Side-chain swaps in a minibinder against a von Willebrand factor D domain

This site on the VWFD domain of bovine von Willebrand factor poses a problem of mixed chemistry. Aromatic and aliphatic side chains lie among serines and acidic groups on a surface of strands and loops. A binder has to cover the greasy parts while compensating any polar group that it cuts off from water.

Target sequence: ARCSLFGADFINTFDESMYSFSGDCSYLLAGDCKTHSFSIVGDFQGGRRMGLSVYLGEFFDIHVFVNGTVLQGGQHVSMPYATRGLYLETEVGHHKLSSESYGFVARIDGSGNFQILLSDRHFNKTCGLCGDFNIFAEDDFRTQEGTLTSDPYDFANSWALSSEEQRCP

Starting binder, a minibinder of 74 residues: MSLKERLRRLYLRIDIRSALSKGGDMREEIAKLNYSPEDKLEAAQSLRKKYKEGSNRYRRLSKQIEVQKKLIAQ

Here is the predicted structure of the unmutated complex.
Amino acid sequence: ARCSLFGADFINTFDESMYSFSGDCSYLLAGDCKTHSFSIVGDFQGGRRMGLSVYLGEFFDIHVFVNGTVLQGGQHVSMPYATRGLYLETEVGHHKLSSESYGFVARIDGSGNFQILLSDRHFNKTCGLCGDFNIFAEDDFRTQEGTLTSDPYDFANSWALSSEEQRCP
Amino acid sequence: MSLKERLRRLYLRIDIRSALSKGGDMREEIAKLNYSPEDKLEAAQSLRKKYKEGSNRYRRLSKQIEVQKKLIAQ
């Protein structure tokens, strides 16, 4: 299944729901919401998509920016790069992060186009802006709290990595 | 608060919501989560704000809030 973030603010989910959203925070795009094994986070600034961040458990993070910079644990890394079952490489026109063991592929290009592919084994186990991967046709938008809303901004903002003290980090 | 910690707390809210949906012993499901009572309290309070007063989910979360308050007061 594929989720795409493209154009000025378009998002097409794993369940083929399409909506517009522009924000300033970091948002959970797709993650293992049962065991927390991986999280793919979209980093926005000024309404623009600026990067993808992958978290594998509590202690591993890798960040790929639209300008091509890649940081692992805060340090620049060179492509190709392989660690912890994650493989990072540059393809023509984009960067690709892939993992057979975690069951995902993520792509990011310099124009802020993102693609996330999930293995079918994550069916009904994921959550975030890419939807919950369950093919419910009657879901408008299910928030982090599990409630339905018809407002894509209510839906999307519920998945922000925010706090009451500081909405965006 | 770091993005990692914000993500960790987001997952806590998801786990508590999952416990609400199961209909089983919510207290045991929440007790086994590897988070502090302070974190569990905050997450339960945050979730409860989104449910209608008088609903079953609101009532079950209120009970868990009291459990965590007692643990913190010890």

All structures and outcomes here are computed predictions, and no binding has been measured. Each design carries one or more swaps in the binder and is compared with the parent, the best design up to that point. At the start, the binder's first helix runs across the target's S26, Y55, L161, W159 and H36, while its third helix and the following loop reach the target's E145 and E164.

The first design combines R6I, R13E and L47Y and ranks worse than the parent. In the first helix, R6 hydrogen-bonds to the target's S163 and to the backbone of L161, Q166 and R167. Isoleucine cannot donate these bonds and only rests against the target's L161 and S162. E13 retains the hydrogen bond to target Q144, and Y47, in the third helix, lies against target E145 as leucine did. Position 6 is the likeliest source of the decline, although the swaps are not separated.

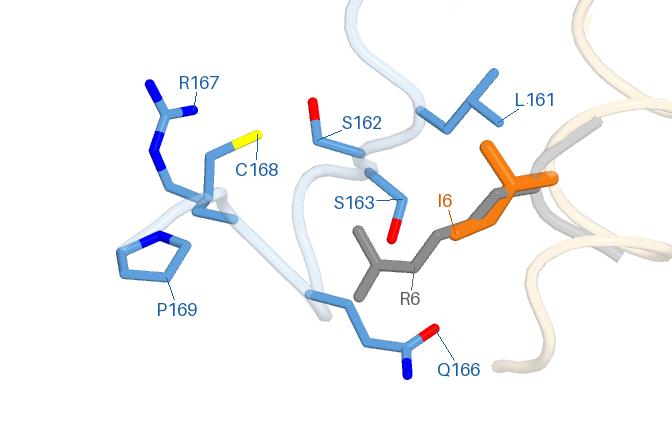
R6I beside target L161, S162, S163, Q166 and R167, with the old side chain in gray, the new one in orange and target residues in blue. In every panel, a dashed line is a polar contact in that particular model; the discussion ignores those that don't recur across predictions.

With R6W, L10T and Y11V together, the design ranks far worse. The binder adopts a different pose. W6 leaves the target's L161 loop for H36, G57 and E58, T10 meets target E58 instead of Q144 and W159, and V11 moves to target Y55 from the region of C33, H36 and S39. Changing the size and character of three contact residues at once probably removes what held the helix in register.

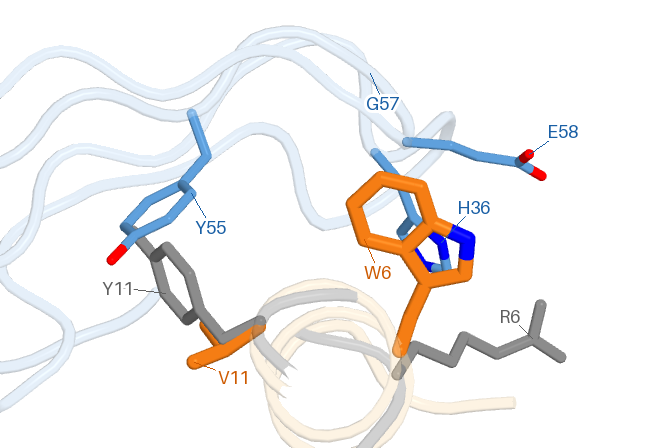
R6W and Y11V near target H36, Y55, G57 and E58, with the old binder laid onto the new pose.

L3Q alone ranks better. Near the start of the first helix, leucine makes only nonpolar contact with the target's S26, L161 and P169. Glutamine stays against L161, adds contact with Y55, and hydrogen-bonds to the target's S26, D43 and Y55. Its amide can both donate and accept, which appears to suit this cluster of hydroxyls and a carboxylate. The design becomes the parent.

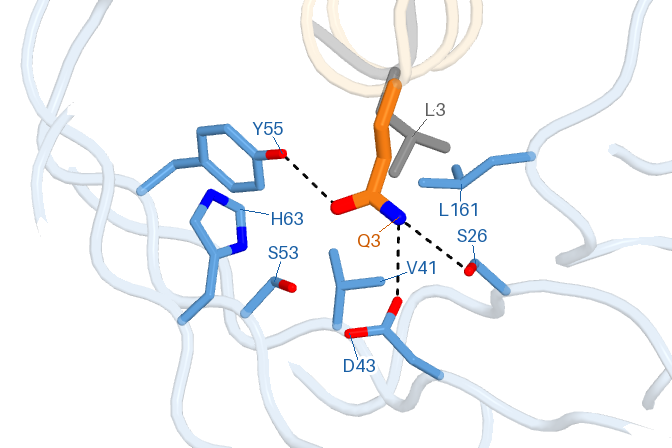
L3Q among target S26, D43, S53, Y55 and L161.

E42Q leaves the ranking about level. Neither side chain at this third-helix position keeps in touch with the target, so removing the charge has little to act on. A salt bridge between binder K4 and target D61 disappears without evident cost. The swap is not kept.

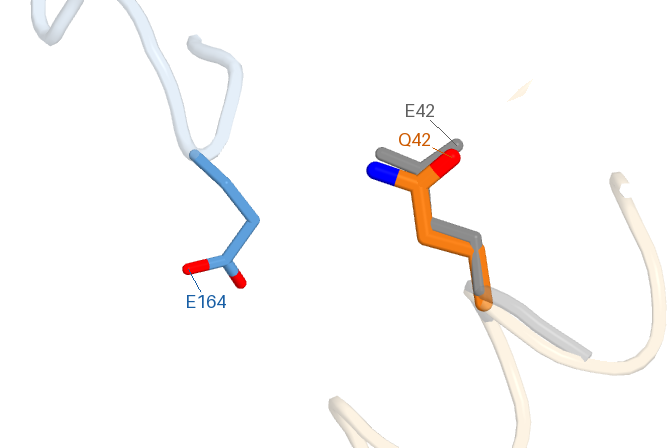
E42Q shown with target E164.

The design carrying Q3Y, I14R and K49R ranks far worse. No reliable placement of the binder emerges, so only the parent's contacts are known. Tyrosine may be too bulky for the polar site of Q3, and arginine puts a charge where I14 lies against the target's Q144 and W159. K49R preserves the charge that pairs with target E164 and looks milder, but blame cannot be assigned.

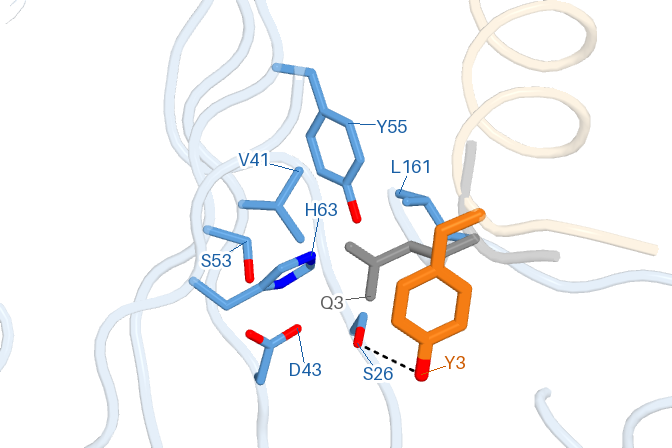
Q3Y with target S26, D43, S53, Y55 and L161.

Q3I, R13Y and S46A together rank worse. I3 still touches the target's Y55 and L161 but cannot make glutamine's hydrogen bonds to S26, D43 and Y55. Y13 gives up the hydrogen bond to target Q144 and instead leans on Q144 and E145, while A46 loses only a marginal contact with target E164. The result is consistent with a preference for glutamine at position 3, though the loss at 13 may contribute.

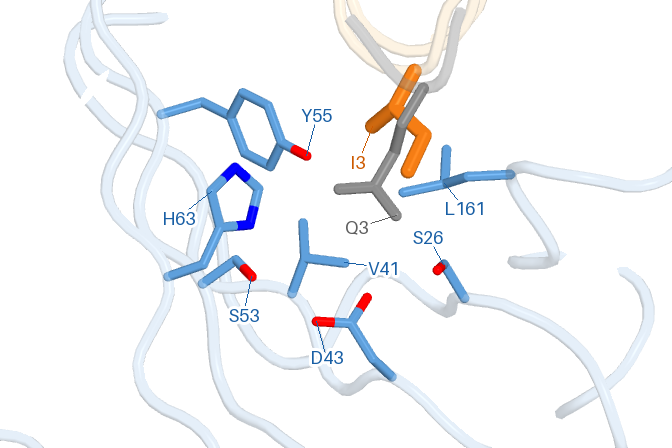
Q3I with target S26, D43, S53, Y55 and L161.

For L10M, the ranking is essentially unchanged. Leucine, midway along the binder's first helix, sits against the target's Q144, W159 and L161. The longer, more flexible methionine keeps these neighbors and also reaches target L28. The extra reach brings no clear benefit, and the parent stays.

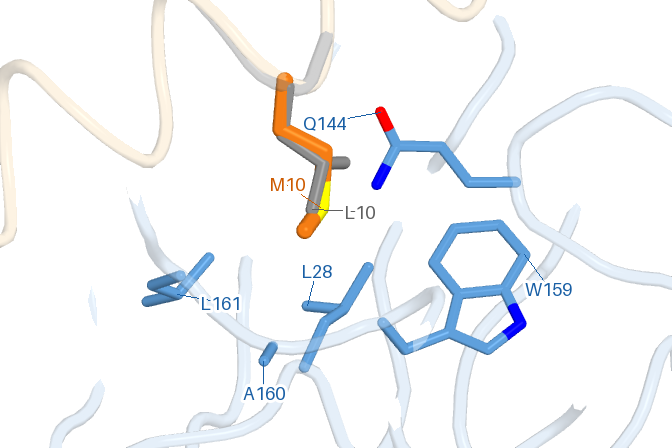
L10M beside target L28, Q144, W159 and L161.

L10A, at the same position, ranks worse. Alanine loses the target's W159 and L161 and only grazes Q144, and binder R13 also lies less closely against Q144. Since this swap is made alone, it suggests that the largely hydrophobic patch needs a side chain big enough to cover it, as both leucine and methionine are.

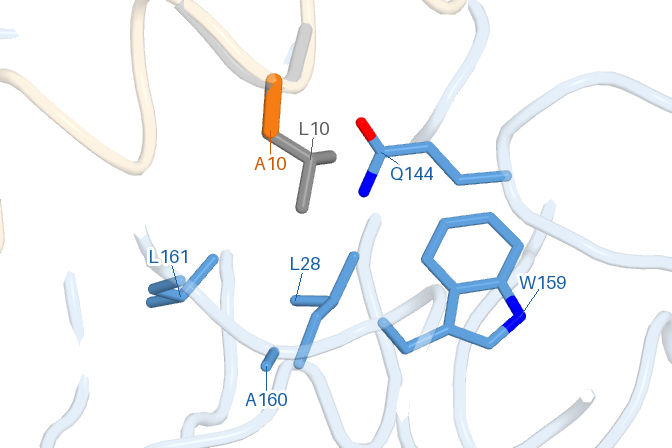
L10A beside target L28, Q144, W159 and L161.

Combining L10M with R17K and S18N gives a design that ranks better. M10 again extends to target L28. Further along the helix, K17 stays against the target's E145 and G146 but lacks arginine's hydrogen bonds to the backbone of T143 and Q144. N18 brushes target C33, where serine had no lasting contact. Because L10M alone is neutral, the gain presumably involves the other swaps or the combination, and the contacts do not explain it well. All three swaps pass into the new parent.

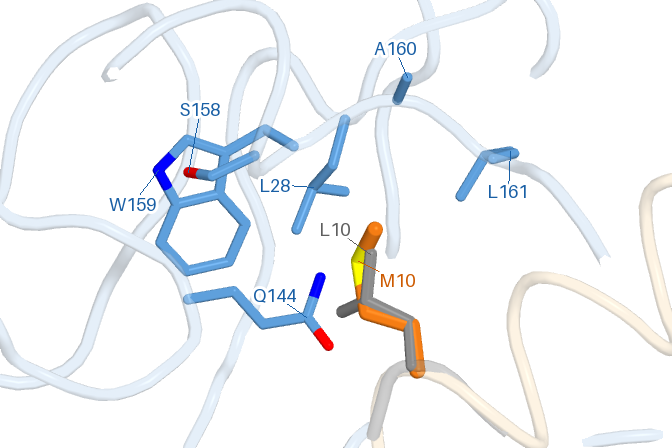
L10M with target L28, Q144, W159 and L161.

The next design, Q3K with R6I and L47K, ranks far worse. In this parent, Q3 hydrogen-bonds to the target's S26, D43, S53 and Y55. Lysine, which can only donate, keeps just the bond to S26. I6 lies along the target's L161 loop but loses arginine's bonds to Q166 and the L161 backbone. K47 gains a salt bridge and a backbone hydrogen bond with target E145, which apparently cannot offset the losses near the start of the first helix.

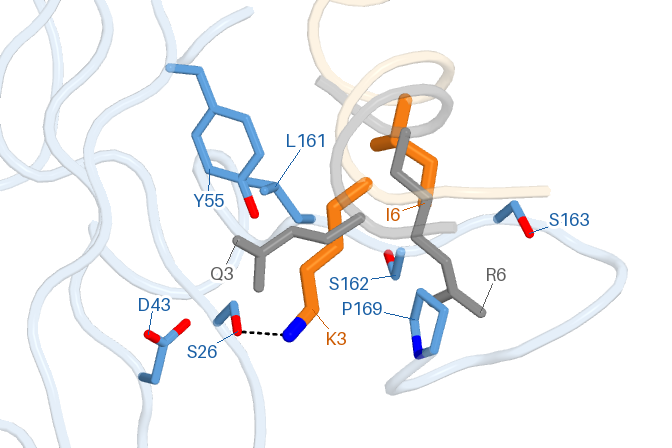
Q3K and R6I with target S26, D43, Y55, L161, S162 and S163.

Applied to the current parent, E42Q again ranks about the same. Glutamine comes just within reach of target E164, whereas glutamate makes no persistent contact. The position appears peripheral, and E42 stays.

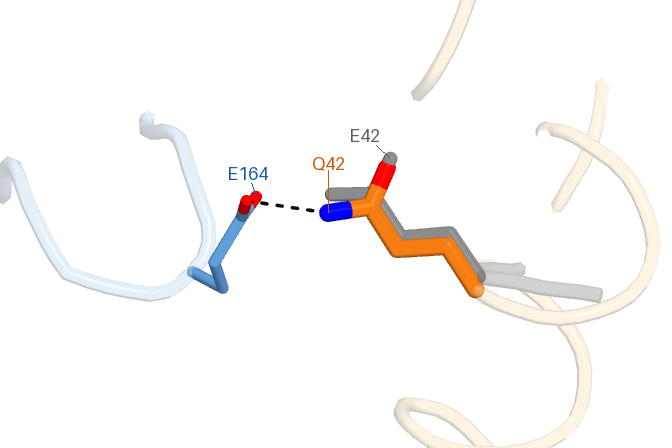
E42Q and the target's E164.

A design with L7I, R8E and Y11W ranks worse. The branched I7 keeps target Y55 but trades S39 for L161, and E8 loses arginine's faint contact with target E58. W11 spreads over the target's G31, D32, C33, H36 and S39, yet lacks tyrosine's hydrogen bonds to S39 and the F38 backbone. Binder Q3 also loses target S53, and binder I14 loses target C33. The larger ring or the new branching may shift the helix, but neither is tested alone.

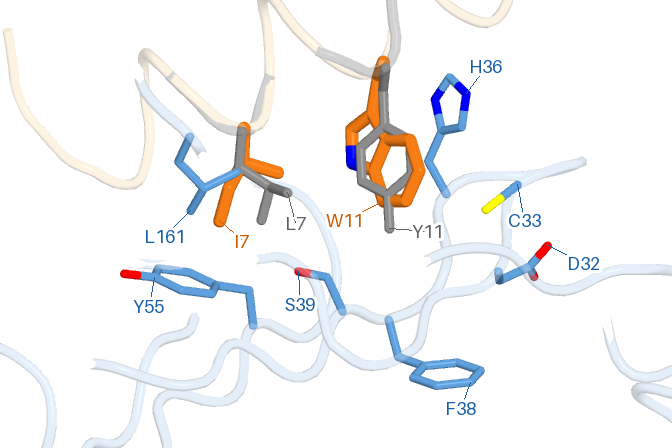
Y11W and L7I with target D32, C33, H36, F38, S39, Y55 and L161.

R6S, L7S and D15T yield a design that ranks far worse. The prediction does not settle on a bound arrangement. In the parent, R6 reaches the target's L161 and Q166, L7 covers S39 and Y55, and D15 hydrogen-bonds to H36. Serine is probably too short to replace either of the first two, and threonine removes the carboxylate from the third, so the helix may lose support at both ends.

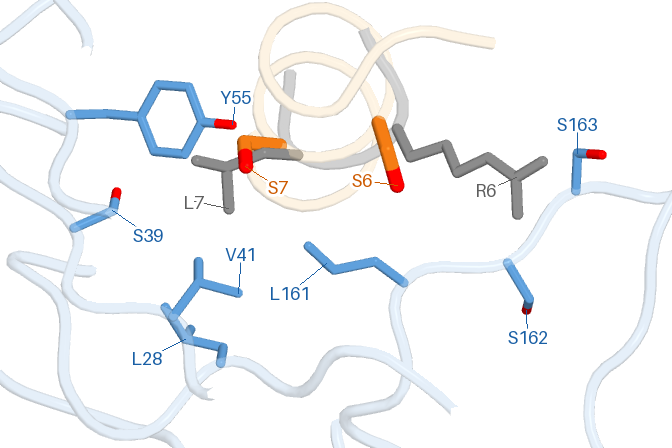
L7S and R6S laid onto the earlier design's pose, near target S39, Y55, L161, S162 and S163.

The combination of L7D, E42D and K49Q also ranks far worse. Its position on the target is too uncertain to read contacts from. Aspartate would place a charge against the target's Y55 ring, where leucine offers a nonpolar surface, making L7D a plausible cause. K49Q also removes the charge paired with target E164, while E42D alters a residue away from the contact surface.

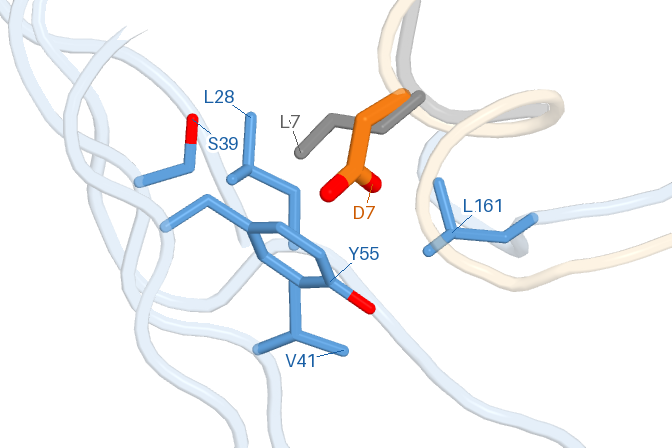
L7D laid onto the earlier design's pose, near target L28, S39, V41, Y55 and L161.

Y11I, S21E and D25N together rank better. I11 touches only target H36, giving up tyrosine's contact with C33 and its hydrogen bonds to S39 and the F38 backbone. Binder I14 and D15 now also lie against H36, while R6 loses its bond to the target's L161 backbone. E21 skims target G146, and the loop residue at 25 is out of contact before and after. A compact side chain at 11 may let the helix settle around H36, although the credit cannot be divided. The three swaps are carried forward.

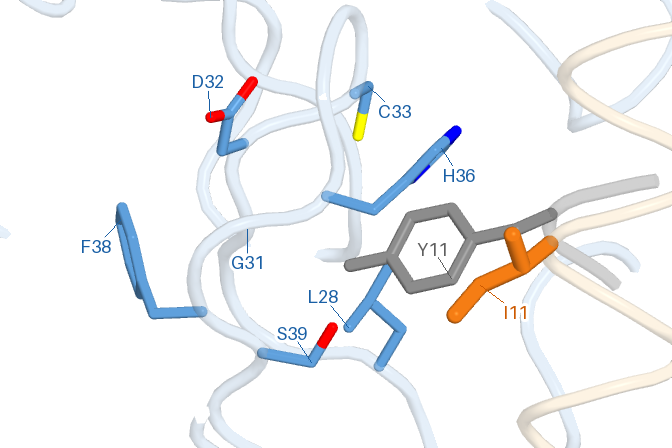
Y11I with target C33, H36, F38 and S39.

K49H makes no appreciable difference to the ranking. Histidine loses the salt bridge from the third helix to target E164 and finds no other partner. That pairing therefore seems dispensable, which also points toward L7D in the earlier design containing K49Q. The parent keeps K49.

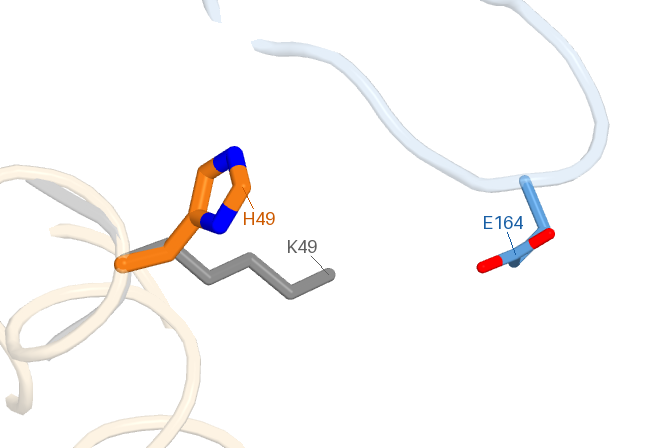
K49H shown with target E164.

With L7V, M10I and I11V, the design ranks far worse. No dependable pose is obtained. In the parent, L7 meets the target's S39 and Y55, M10 covers L28, Q144, W159 and L161, and I11 touches H36. The replacements are all hydrophobic, but each is smaller or shorter, and all branch close to the backbone. Together they may leave the interface underfilled and the helix less stable.

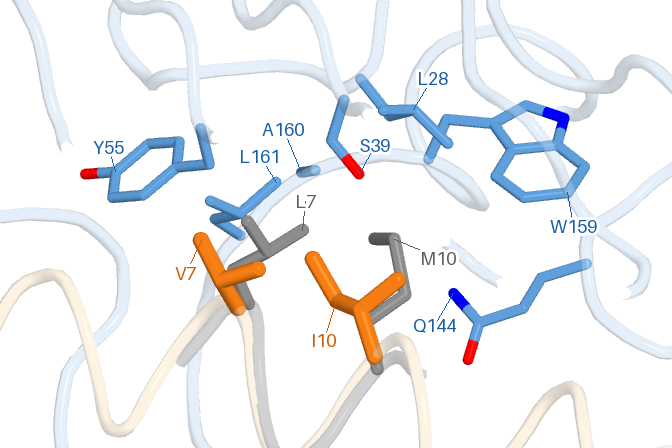
M10I and L7V laid onto the earlier design's pose, near target L28, S39, Y55, Q144, W159 and L161.

The best design overall carries L3Q, L10M, Y11I, R17K, S18N, S21E and D25N. It ranks far better than the starting binder, and its interface is predicted with confidence.

Final sequence: MSQKERLRRMILRIDIKNALEKGGNMREEIAKLNYSPEDKLEAAQSLRKKYKEGSNRYRRLSKQIEVQKKLIAQ

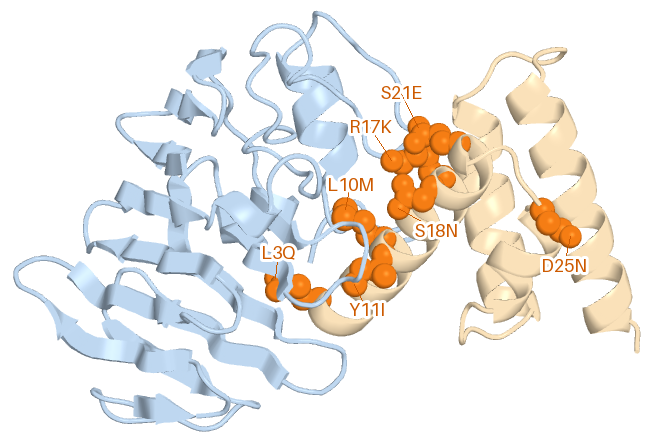
The final complex, with the target in pale blue, the binder in pale orange and side chains that differ from the start as orange spheres.

The predictions favor an interface carried by the binder's first helix, with polar contacts flanking a hydrophobic middle. The clearest preferences, each supported by a single swap, are glutamine at 3 for the target's S26, D43, S53 and Y55, and a sizeable nonpolar residue at 10, leucine or methionine, for W159 and L161. Evidence from combined swaps supports arginine at 6 for the target's L161 to Q166 loop, leucine at 7 against Y55, and isoleucine at 11 beside H36. The best design also retains R13 at target Q144, I14 against C33, H36 and W159, and D15 at H36, while positions 42 and 49 appear tolerant. The predictions disfavor alanine at 10 and, less directly, replacing Q3 or R6, putting a small or charged residue at 7, and shortening several of the central hydrophobic side chains at once.